Antibody mutations against a bacterial PAC domain-containing protein

The target is a PAC domain-containing protein from bacteria: MNDHTTDDALMTQAVLDSIPDVIFYKDLDGVYRRGNKAWGELVGRPVATLLGKTDFELFPQDVATSFREQDLAMLRSRQSQRNDEWLDYPDGRRVLVETLKAPVFDRDGTLIGLVGVCRDITQRAG

The starting antibody Fv, with each chain numbered sequentially: VH: DVKLVESGGGLVKLGGSLKLSCAASGFTIEDIEMSWVRQTPEKRLELVAVIYADGDHTYYPDTVKGRFTISRDNAQNTLYLQMSSLKSEDTALYYCARLFIIDEYEENYWGQGTTLTVSS VL: DVVMTQTPLSLPVSLGDQASISCRSSQSRLEEVLALYLHWYLQKPGQSPKLLIYKASNRYSGVPDRFSGSGSGTDFTLKISRVEAEDLGVYFCSQTDYILDTFGGGTKLEIK

The two are predicted to dock like this:
């Protein structure tokens, strides 16, 4: 029982970590509950150290406030949102990404959080 | 030029049903969050239904959940509120409204309201 | 559930007076962005509510500069620097979140 549940969780994490796009999941309180390896590389810390934290614990207050406002607006709309943005990696690289944020619903249709995906589009921008 | 016009209010007996309509002009309600807000005889404002921008998800407070249904007809550009099992506390002036604001480019509009009176 | 508490319930003024209306949110997560979703409305007699101030401090289109909003955390204030006859009516604050809008009980601005 516990071994089967643990194996499913490990396989799911391995699948997420094979995706080169940045992937993260925040619950409705803005707490990070999941993220892939690419997400950890963007933040510059192991993913395990980011879980249980909010943007207010990871970023300056003005930045975290802006993220929370955007997330709440997207969640209220119940619609996915896309934008292009520049991200700064810890090593000094600037990368142009397409960021998708989407609401996440459980099986009963209840809103439970949001997922974010950032895809490097620097090659397409040229 | 934006206009929201509610209709369908009236006098209804306890336990009765009524459907309110809100005709929108000057903008298209498709992909726009729309709400019903009521104003009680004590002049308090209470949100009673939301249809979110995705058009699929809705919200109702516990006071009306299971009794009220919000819907819209995009072809007619019209919002509806179907009400059933009406109670005396449902007596109010009912507004159709576009409420949610992100910045000054989001427009906030209320209709003039339609009155529901629930009598014993 | 969030409760929006307005004070005073009635505010008698003379024309030309400064007026100040308070709104408090019961929201317990105070490190959140409450100011970004705090709005003020005016309902003149016989009319529907009209937006005055959005995001705590921004005047909506067409609102005179004698209206100003301020506040942080859970406590917010609407000020009118010099009350005019057209400002009379009932003022409501509201708070929006990812689910709904919650309204305060109202403050009636009226002539002494």
């Amino acid at each position: 029982m516990n071994d089967h549940t643990t194996d499913d969780a490990l396989m799911t994490q391995a699948v997420l970590d094979s995706i080169p796009d940045v992937i993260f999941y925040k619950d409705l309180d803005g707490v990070y509950r999941r993220g892939n390896k690419a997400w950890g590389e963007l933040v510059g810390r192991p993913v395990a150290t980011l879980l249980g934290k909010t943007d207010f614990e990871l970023f300056p207050q003005d930045v975290a406030t802006s993220f929370r406002e955007q997330d709440l607006a997207m969640l209220r709309s119940r619609q996915s949102q896309r934008n292009d943005e520049w991200l700064d990696y810890p090593d000094g690289r600037r990368v142009l990404v397409e960021t998708l944020k989407a609401p996440v619903f459980d099986r009963d249709g209840t809103l439970i959080g949001l997922v974010g995906v950032c895809r490097d589009i620097t090659q397409r921008a040229g | 030029d934006v206009k929201l016009v509610e209709s369908g209010g009236g006098l209804v007996k306890l336990g009765g049903s009524l459907k309110l309509s809100c005709a929108a002009s000057g903008f298209t309600i498709e992909d726009i969050e729309m709400s019903w807000v009521r104003q009680t005889p004590e002049k308090r404002l209470e949100l009673v239904a939301v249809i979110y921008a995705d058009g699929d998800h809705t919200y109702y407070p516990d006071t009306v959940k299971g009794r009220f249904t919000i819907s819209r007809d995009n072809a007619q550009n019209t919002l509806y509120l179907q009400m059933s099992s009406l109670k005396s506390e449902d007596t109010a002036l009912y507004y159709c409204a576009r409420l949610f604001i992100i910045d000054e480019y989001e427009e906030n509009y209320w209709g003039q309201g339609t009155t529901l009176t629930v009598s014993s | 559930d969030v409760v929006m508490t307005q004070t005073p319930l009635s505010l008698p003024v003379s024309l030309g007076d400064q007026a100040s209306i308070s709104c408090r949110s019961s929201q317990s997560r105070l490190e959140e962005v409450l100011a970004l979703y705090l709005h003020w409305y005016l309902q003149k007699p016989g009319q529907s509510p009209k937006l005055l101030i959005y995001k705590a401090s921004n005047r909506y289109s067409g609102v005179p500069d004698r209206f100003s909003g301020s506040g942080s955390g859970t406590d917010f204030t609407l000020k009118i620097s010099r009350v005019e006859a057209e400002d009379l009516g009932v003022y409501f604050c509201s708070q929006t979140d990812y689910i709904l809008d919650t309204f305060g009980g109202g403050t009636k601005l009226e002539i002494k």

All structures and changes in binding here are computed, not measured.

Heavy Y52, in CDR-H2, rests against target R76 and R78 and hydrogen-bonds to R78. If Y52H were made, would binding suffer? Yes, it is predicted to fall below the reference, the best design so far, which here is the start. Histidine still bonds to R78 and reaches the R76 backbone, but heavy D54 loses its backbone bond to target S77, and heavy F100 leaves target A73. The smaller ring may support the surrounding contacts less well.

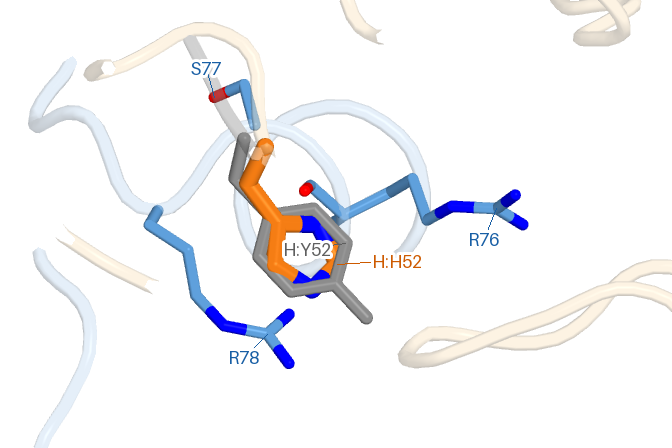
Heavy Y52H beside target R76, S77 and R78, with the old side chain gray, the new one orange and the target blue. Here and below, any dashes link polar atoms that lie close in one sampled model; the description keeps to bonds found in a majority of the models.

Heavy E33 in CDR-H1 forms a salt bridge with target R76, and heavy F100 in CDR-H3 touches target A73 and R76. Do heavy E33D, Y52D and F100W together tend to improve or spoil binding? They are predicted to spoil it badly. No reliable pose emerges, so the cause is unclear, though the shorter aspartate might struggle to reach R76.

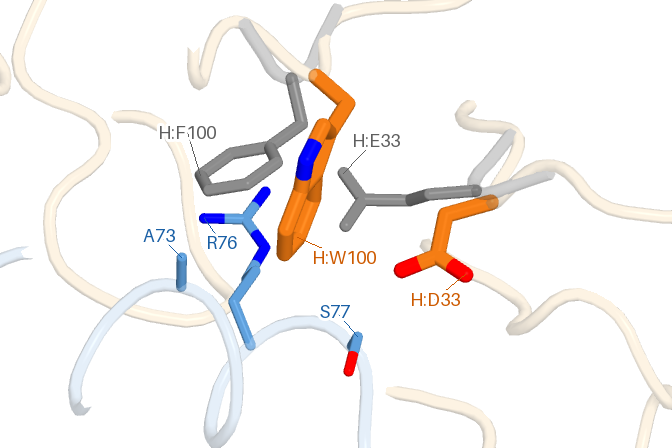
Heavy F100W and E33D, overlaid on the reference pose, with target A73, R76 and S77.

Assume heavy D31T, E33Y and A53N are introduced, where D31 grazes target Q79, E33 pairs with R76 and A53 sits against S77. Is binding predicted to drop? Yes, steeply. The variant cannot be placed with confidence. Removing the charge facing R76 is a plausible cause, but this trial cannot separate the mutations.

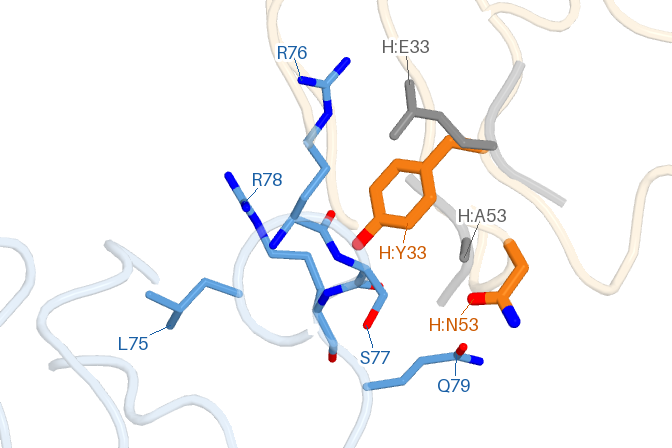
Heavy A53N and E33Y, overlaid on the reference pose, with target L75 through Q79.

Heavy D54 bonds to the target S77 backbone and touches R78 and Q79. Light L36 in CDR-L1 meets target E69, while light Y98 in CDR-L3 covers L28 and L72 and makes a backbone hydrogen bond with R78. Would heavy D54A with light L36A and Y98W hurt binding? Yes, a large loss is predicted. Tryptophan adds target R68, but the pose shifts, both alanines give up contact, heavy F100 pulls away and light K55 loses its salt bridge to E69. Added bulk and lost support could both contribute.

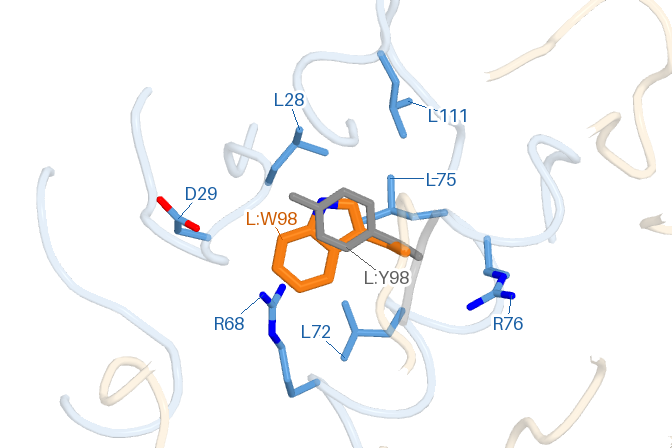
Light Y98W with target L28, D29, R68, L72, L75, R76 and L111.

Light V33 in CDR-L1 leans on target R68, and light D101 in CDR-L3 forms a salt bridge with R76. Do light V33L and D101Q, with heavy A53Q next to target S77, help or harm binding? The prediction is severe harm. With no dependable pose to inspect, the loss of an acid beside R76 is only a suspect.

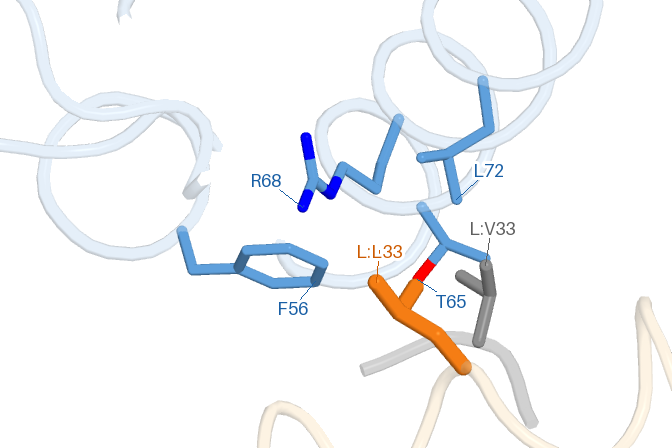
Light V33L, overlaid on the reference pose, with target F56, T65, R68 and L72.

Suppose heavy E33Q and Y52K, both facing target R76, are joined by light Y37W, at a CDR-L1 position touching target L72. Is binding predicted to drop? Yes, sharply, and the pose is uncertain. Removing an acid and adding a base seems ill suited to an arginine-rich patch, though the bulky tryptophan may also matter.

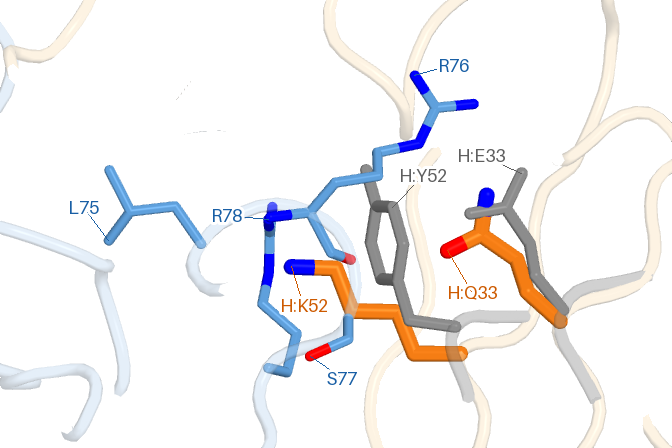
Heavy Y52K and E33Q, overlaid on the reference pose, with target L75 through R78.

If light V33I alone were made, at the position leaning on target R68, would binding suffer? No, it is expected to hold steady, and the reference stays. Isoleucine keeps R68 and also meets target F56, so there appears to be room for an extra carbon but little reward.

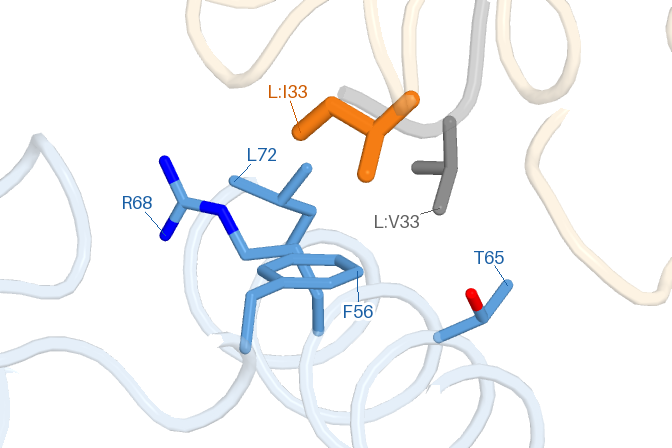
Light V33I with target F56, T65, R68 and L72.

Light Y37 lies against L72 on a target helix. Does Y37L tend to improve or spoil binding? It is predicted to improve it, and this variant becomes the reference. Leucine keeps the L72 contact, while heavy I102 in CDR-H3 gains one with target E69. A smaller hydrophobic side chain may let the neighboring loops settle against the helix.

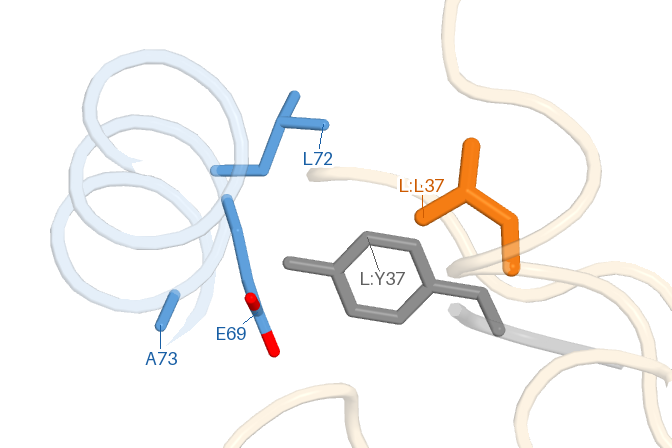
Light Y37L with target E69, L72 and A73.

Heavy H57 in CDR-H2 touches target R78 and F105. With H57W, is binding predicted to drop? Yes, by a wide margin. Tryptophan keeps those contacts and reaches target G109, but heavy Y52 loses its hydrogen bond to R78. The larger ring probably disturbs how that arginine is held.

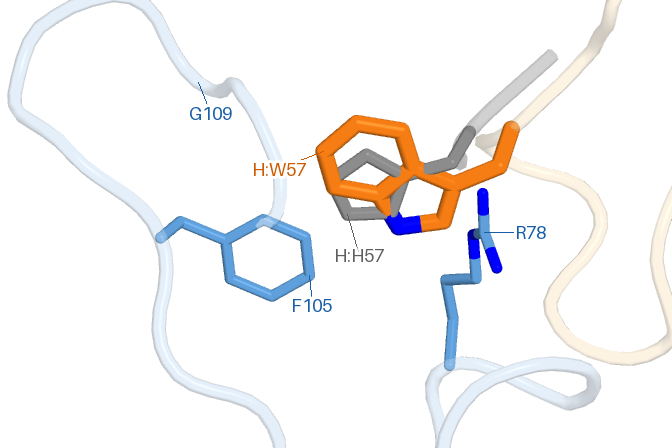
Heavy H57W with target R78, F105 and G109.

In the reference, light V33 touches target F56 and R68, light Y98 covers L28 and L72, and light I99 only brushes R76 and R78. Would light V33I, Y98I and I99D weaken binding? No, it is predicted to strengthen, and all three are carried into the reference. Light I33 meets target T65 and R68, I98 preserves the tyrosine's contacts, D99 forms a salt bridge with R78, and light R29 gains contact with target L28. The new charge pair is an appealing explanation, but it is not tested alone.

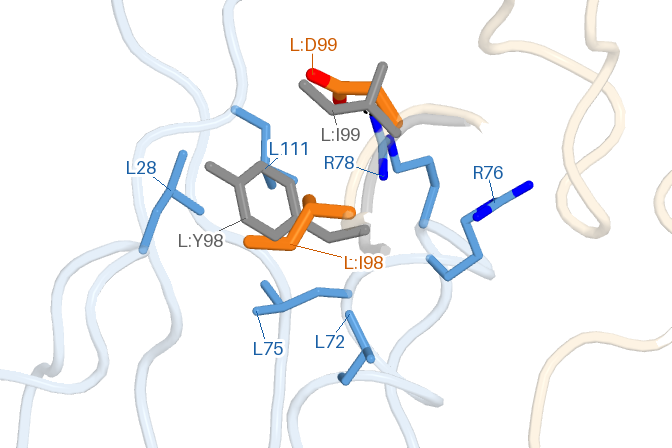
Light Y98I and I99D with target L28, L72, L75, R76, R78 and L111.

Heavy I102 touches target E69, L72 and A73, and light L100 bonds through its backbone to R76. Do heavy I102L and light L100G, with heavy Y52H beside target R76 and R78, improve or spoil binding? They seem to do neither in the prediction, so the reference stands. Heavy L102 loses E69, glycine keeps the backbone bond, and histidine bonds to both arginines. The contacts do not explain why the earlier cost of Y52H is absent here.

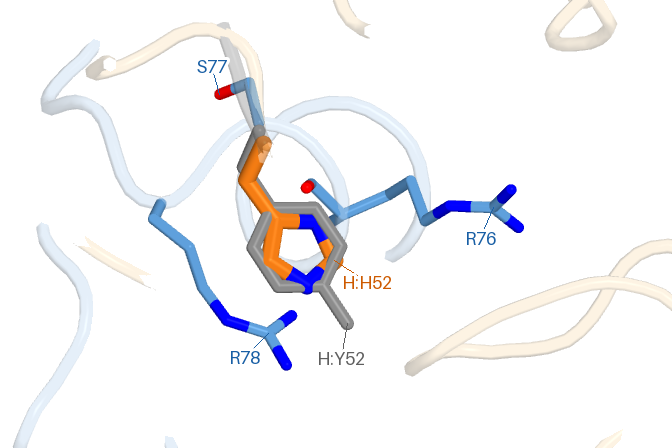
Heavy Y52H with target R76, S77 and R78.

Assume heavy E33Y, heavy Y52K and light L100D are introduced, all at positions contacting target R76. Is binding predicted to drop? Yes, greatly. Heavy Y33 offers a hydrogen bond in place of the salt bridge, heavy K52 brings positive charge close to target R78, and light D100 hardly reaches R76. Heavy A53 and D54 also lose their hold on target S77. Poorer charge matching probably outweighs the new R76 contacts from heavy I102 and light T96.

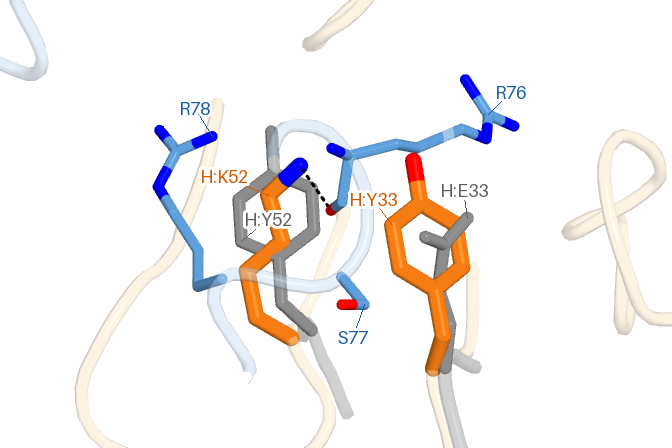
Heavy Y52K and E33Y with target R76, S77 and R78.

Light T96 in CDR-L3 just grazes target R76. If T96F were combined with light L100G and heavy Y52H, which also border R76, would binding suffer? No, the prediction is about level, and the reference is kept. Phenylalanine lies against target L72 and R76, histidine bonds as before, and light I33 gains F56 and L72, but glycine loses the backbone bond. Gains and losses may cancel.

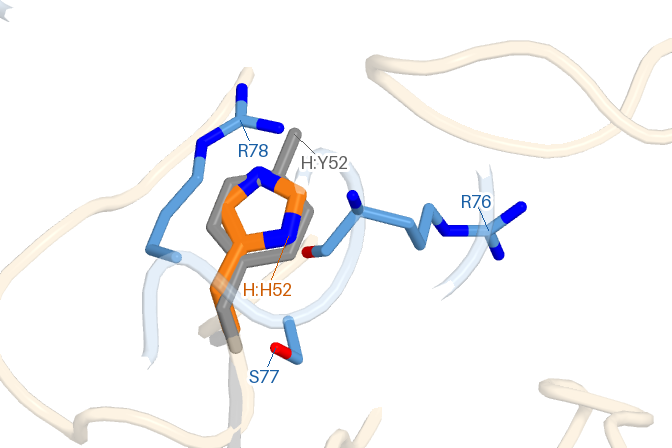
Heavy Y52H alongside target R76, S77 and R78.

Light D101 is paired with target R76. Does D101K alone tend to improve or spoil binding? It is predicted to spoil it severely. The salt bridge disappears and lysine scarcely touches the arginine, although light I33 gains target L72. This isolated mutation suggests that R76 needs an acidic partner here, as the D101Q combination hinted.

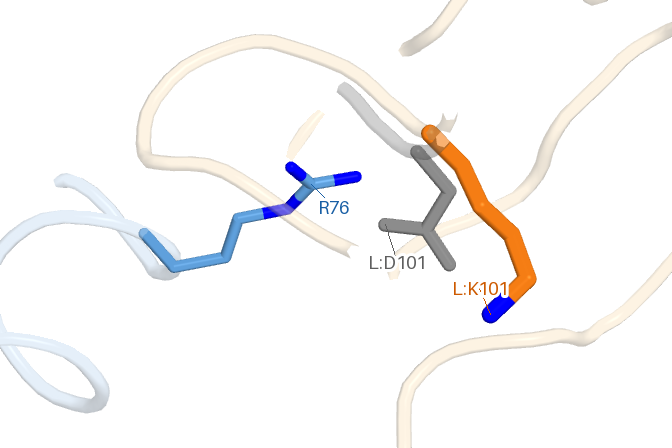
Light D101K with target R76.

Light L30 in CDR-L1 touches target L72, while light T96 and L100 border R76. Given L30F, T96F and L100A, is binding predicted to drop? No, it stays about level, leaving the reference in place. Both phenylalanines meet L72, light F30 adds target R68, and alanine keeps the backbone bond. Extra aromatic surface here seems tolerated without helping.

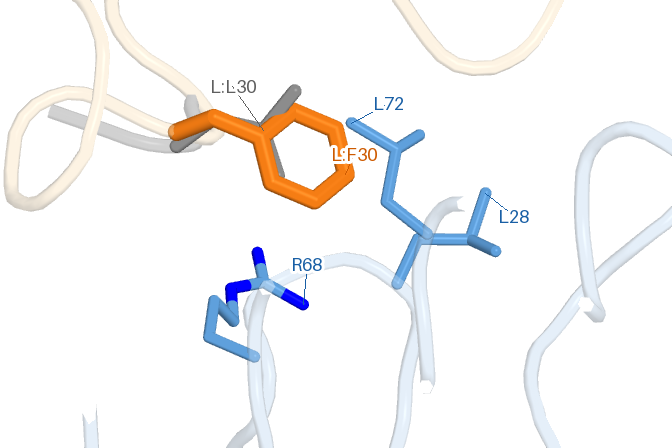
Light L30F with target L28, R68 and L72.

Light E32 in CDR-L1 rests on target F56. Would E32D weaken binding? No, it is expected to hold steady, and the reference is unchanged. Aspartate keeps both the contact and the charge, so the extra length probably matters little.

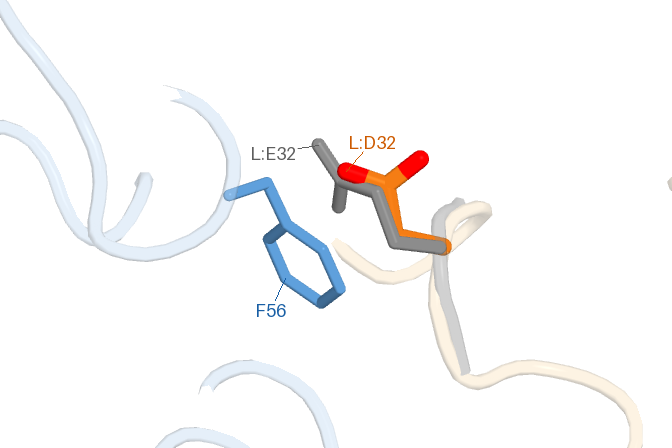
Light E32D with target F56.

The best design overall carries light V33I, Y37L, Y98I and I99D. It has a confidently modelled interface and is predicted to bind better than the start: VH: DVKLVESGGGLVKLGGSLKLSCAASGFTIEDIEMSWVRQTPEKRLELVAVIYADGDHTYYPDTVKGRFTISRDNAQNTLYLQMSSLKSEDTALYYCARLFIIDEYEENYWGQGTTLTVSS VL: DVVMTQTPLSLPVSLGDQASISCRSSQSRLEEILALLLHWYLQKPGQSPKLLIYKASNRYSGVPDRFSGSGSGTDFTLKISRVEAEDLGVYFCSQTDIDLDTFGGGTKLEIK

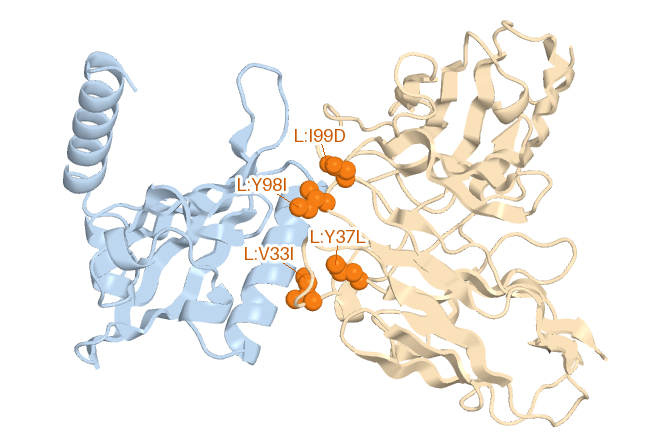
The final complex, with the target pale blue, the binder pale orange and side chains that differ from the start as orange spheres.

What does this target want from a binder? The predictions favor acids around its arginines: heavy E33 and light D101 for R76, and light D99 for R78. Light D101 has the clearest evidence, since the others change only in combinations. Heavy Y52 and H57 flank R78, heavy A53 and D54 hold target S77, and light K55 and R29 pair with target E69 and D29.

Around target L72 and L28, the predictions favor aliphatic side chains such as light L37 and I98 and heavy I102. Light positions 30, 32, 33 and 96 appear to accept the replacements tried, and light 100, which bonds through its backbone, can be small. The changes to avoid, by these predictions, are removing the acids at R76, placing lysine near either arginine and putting tryptophan at heavy 57.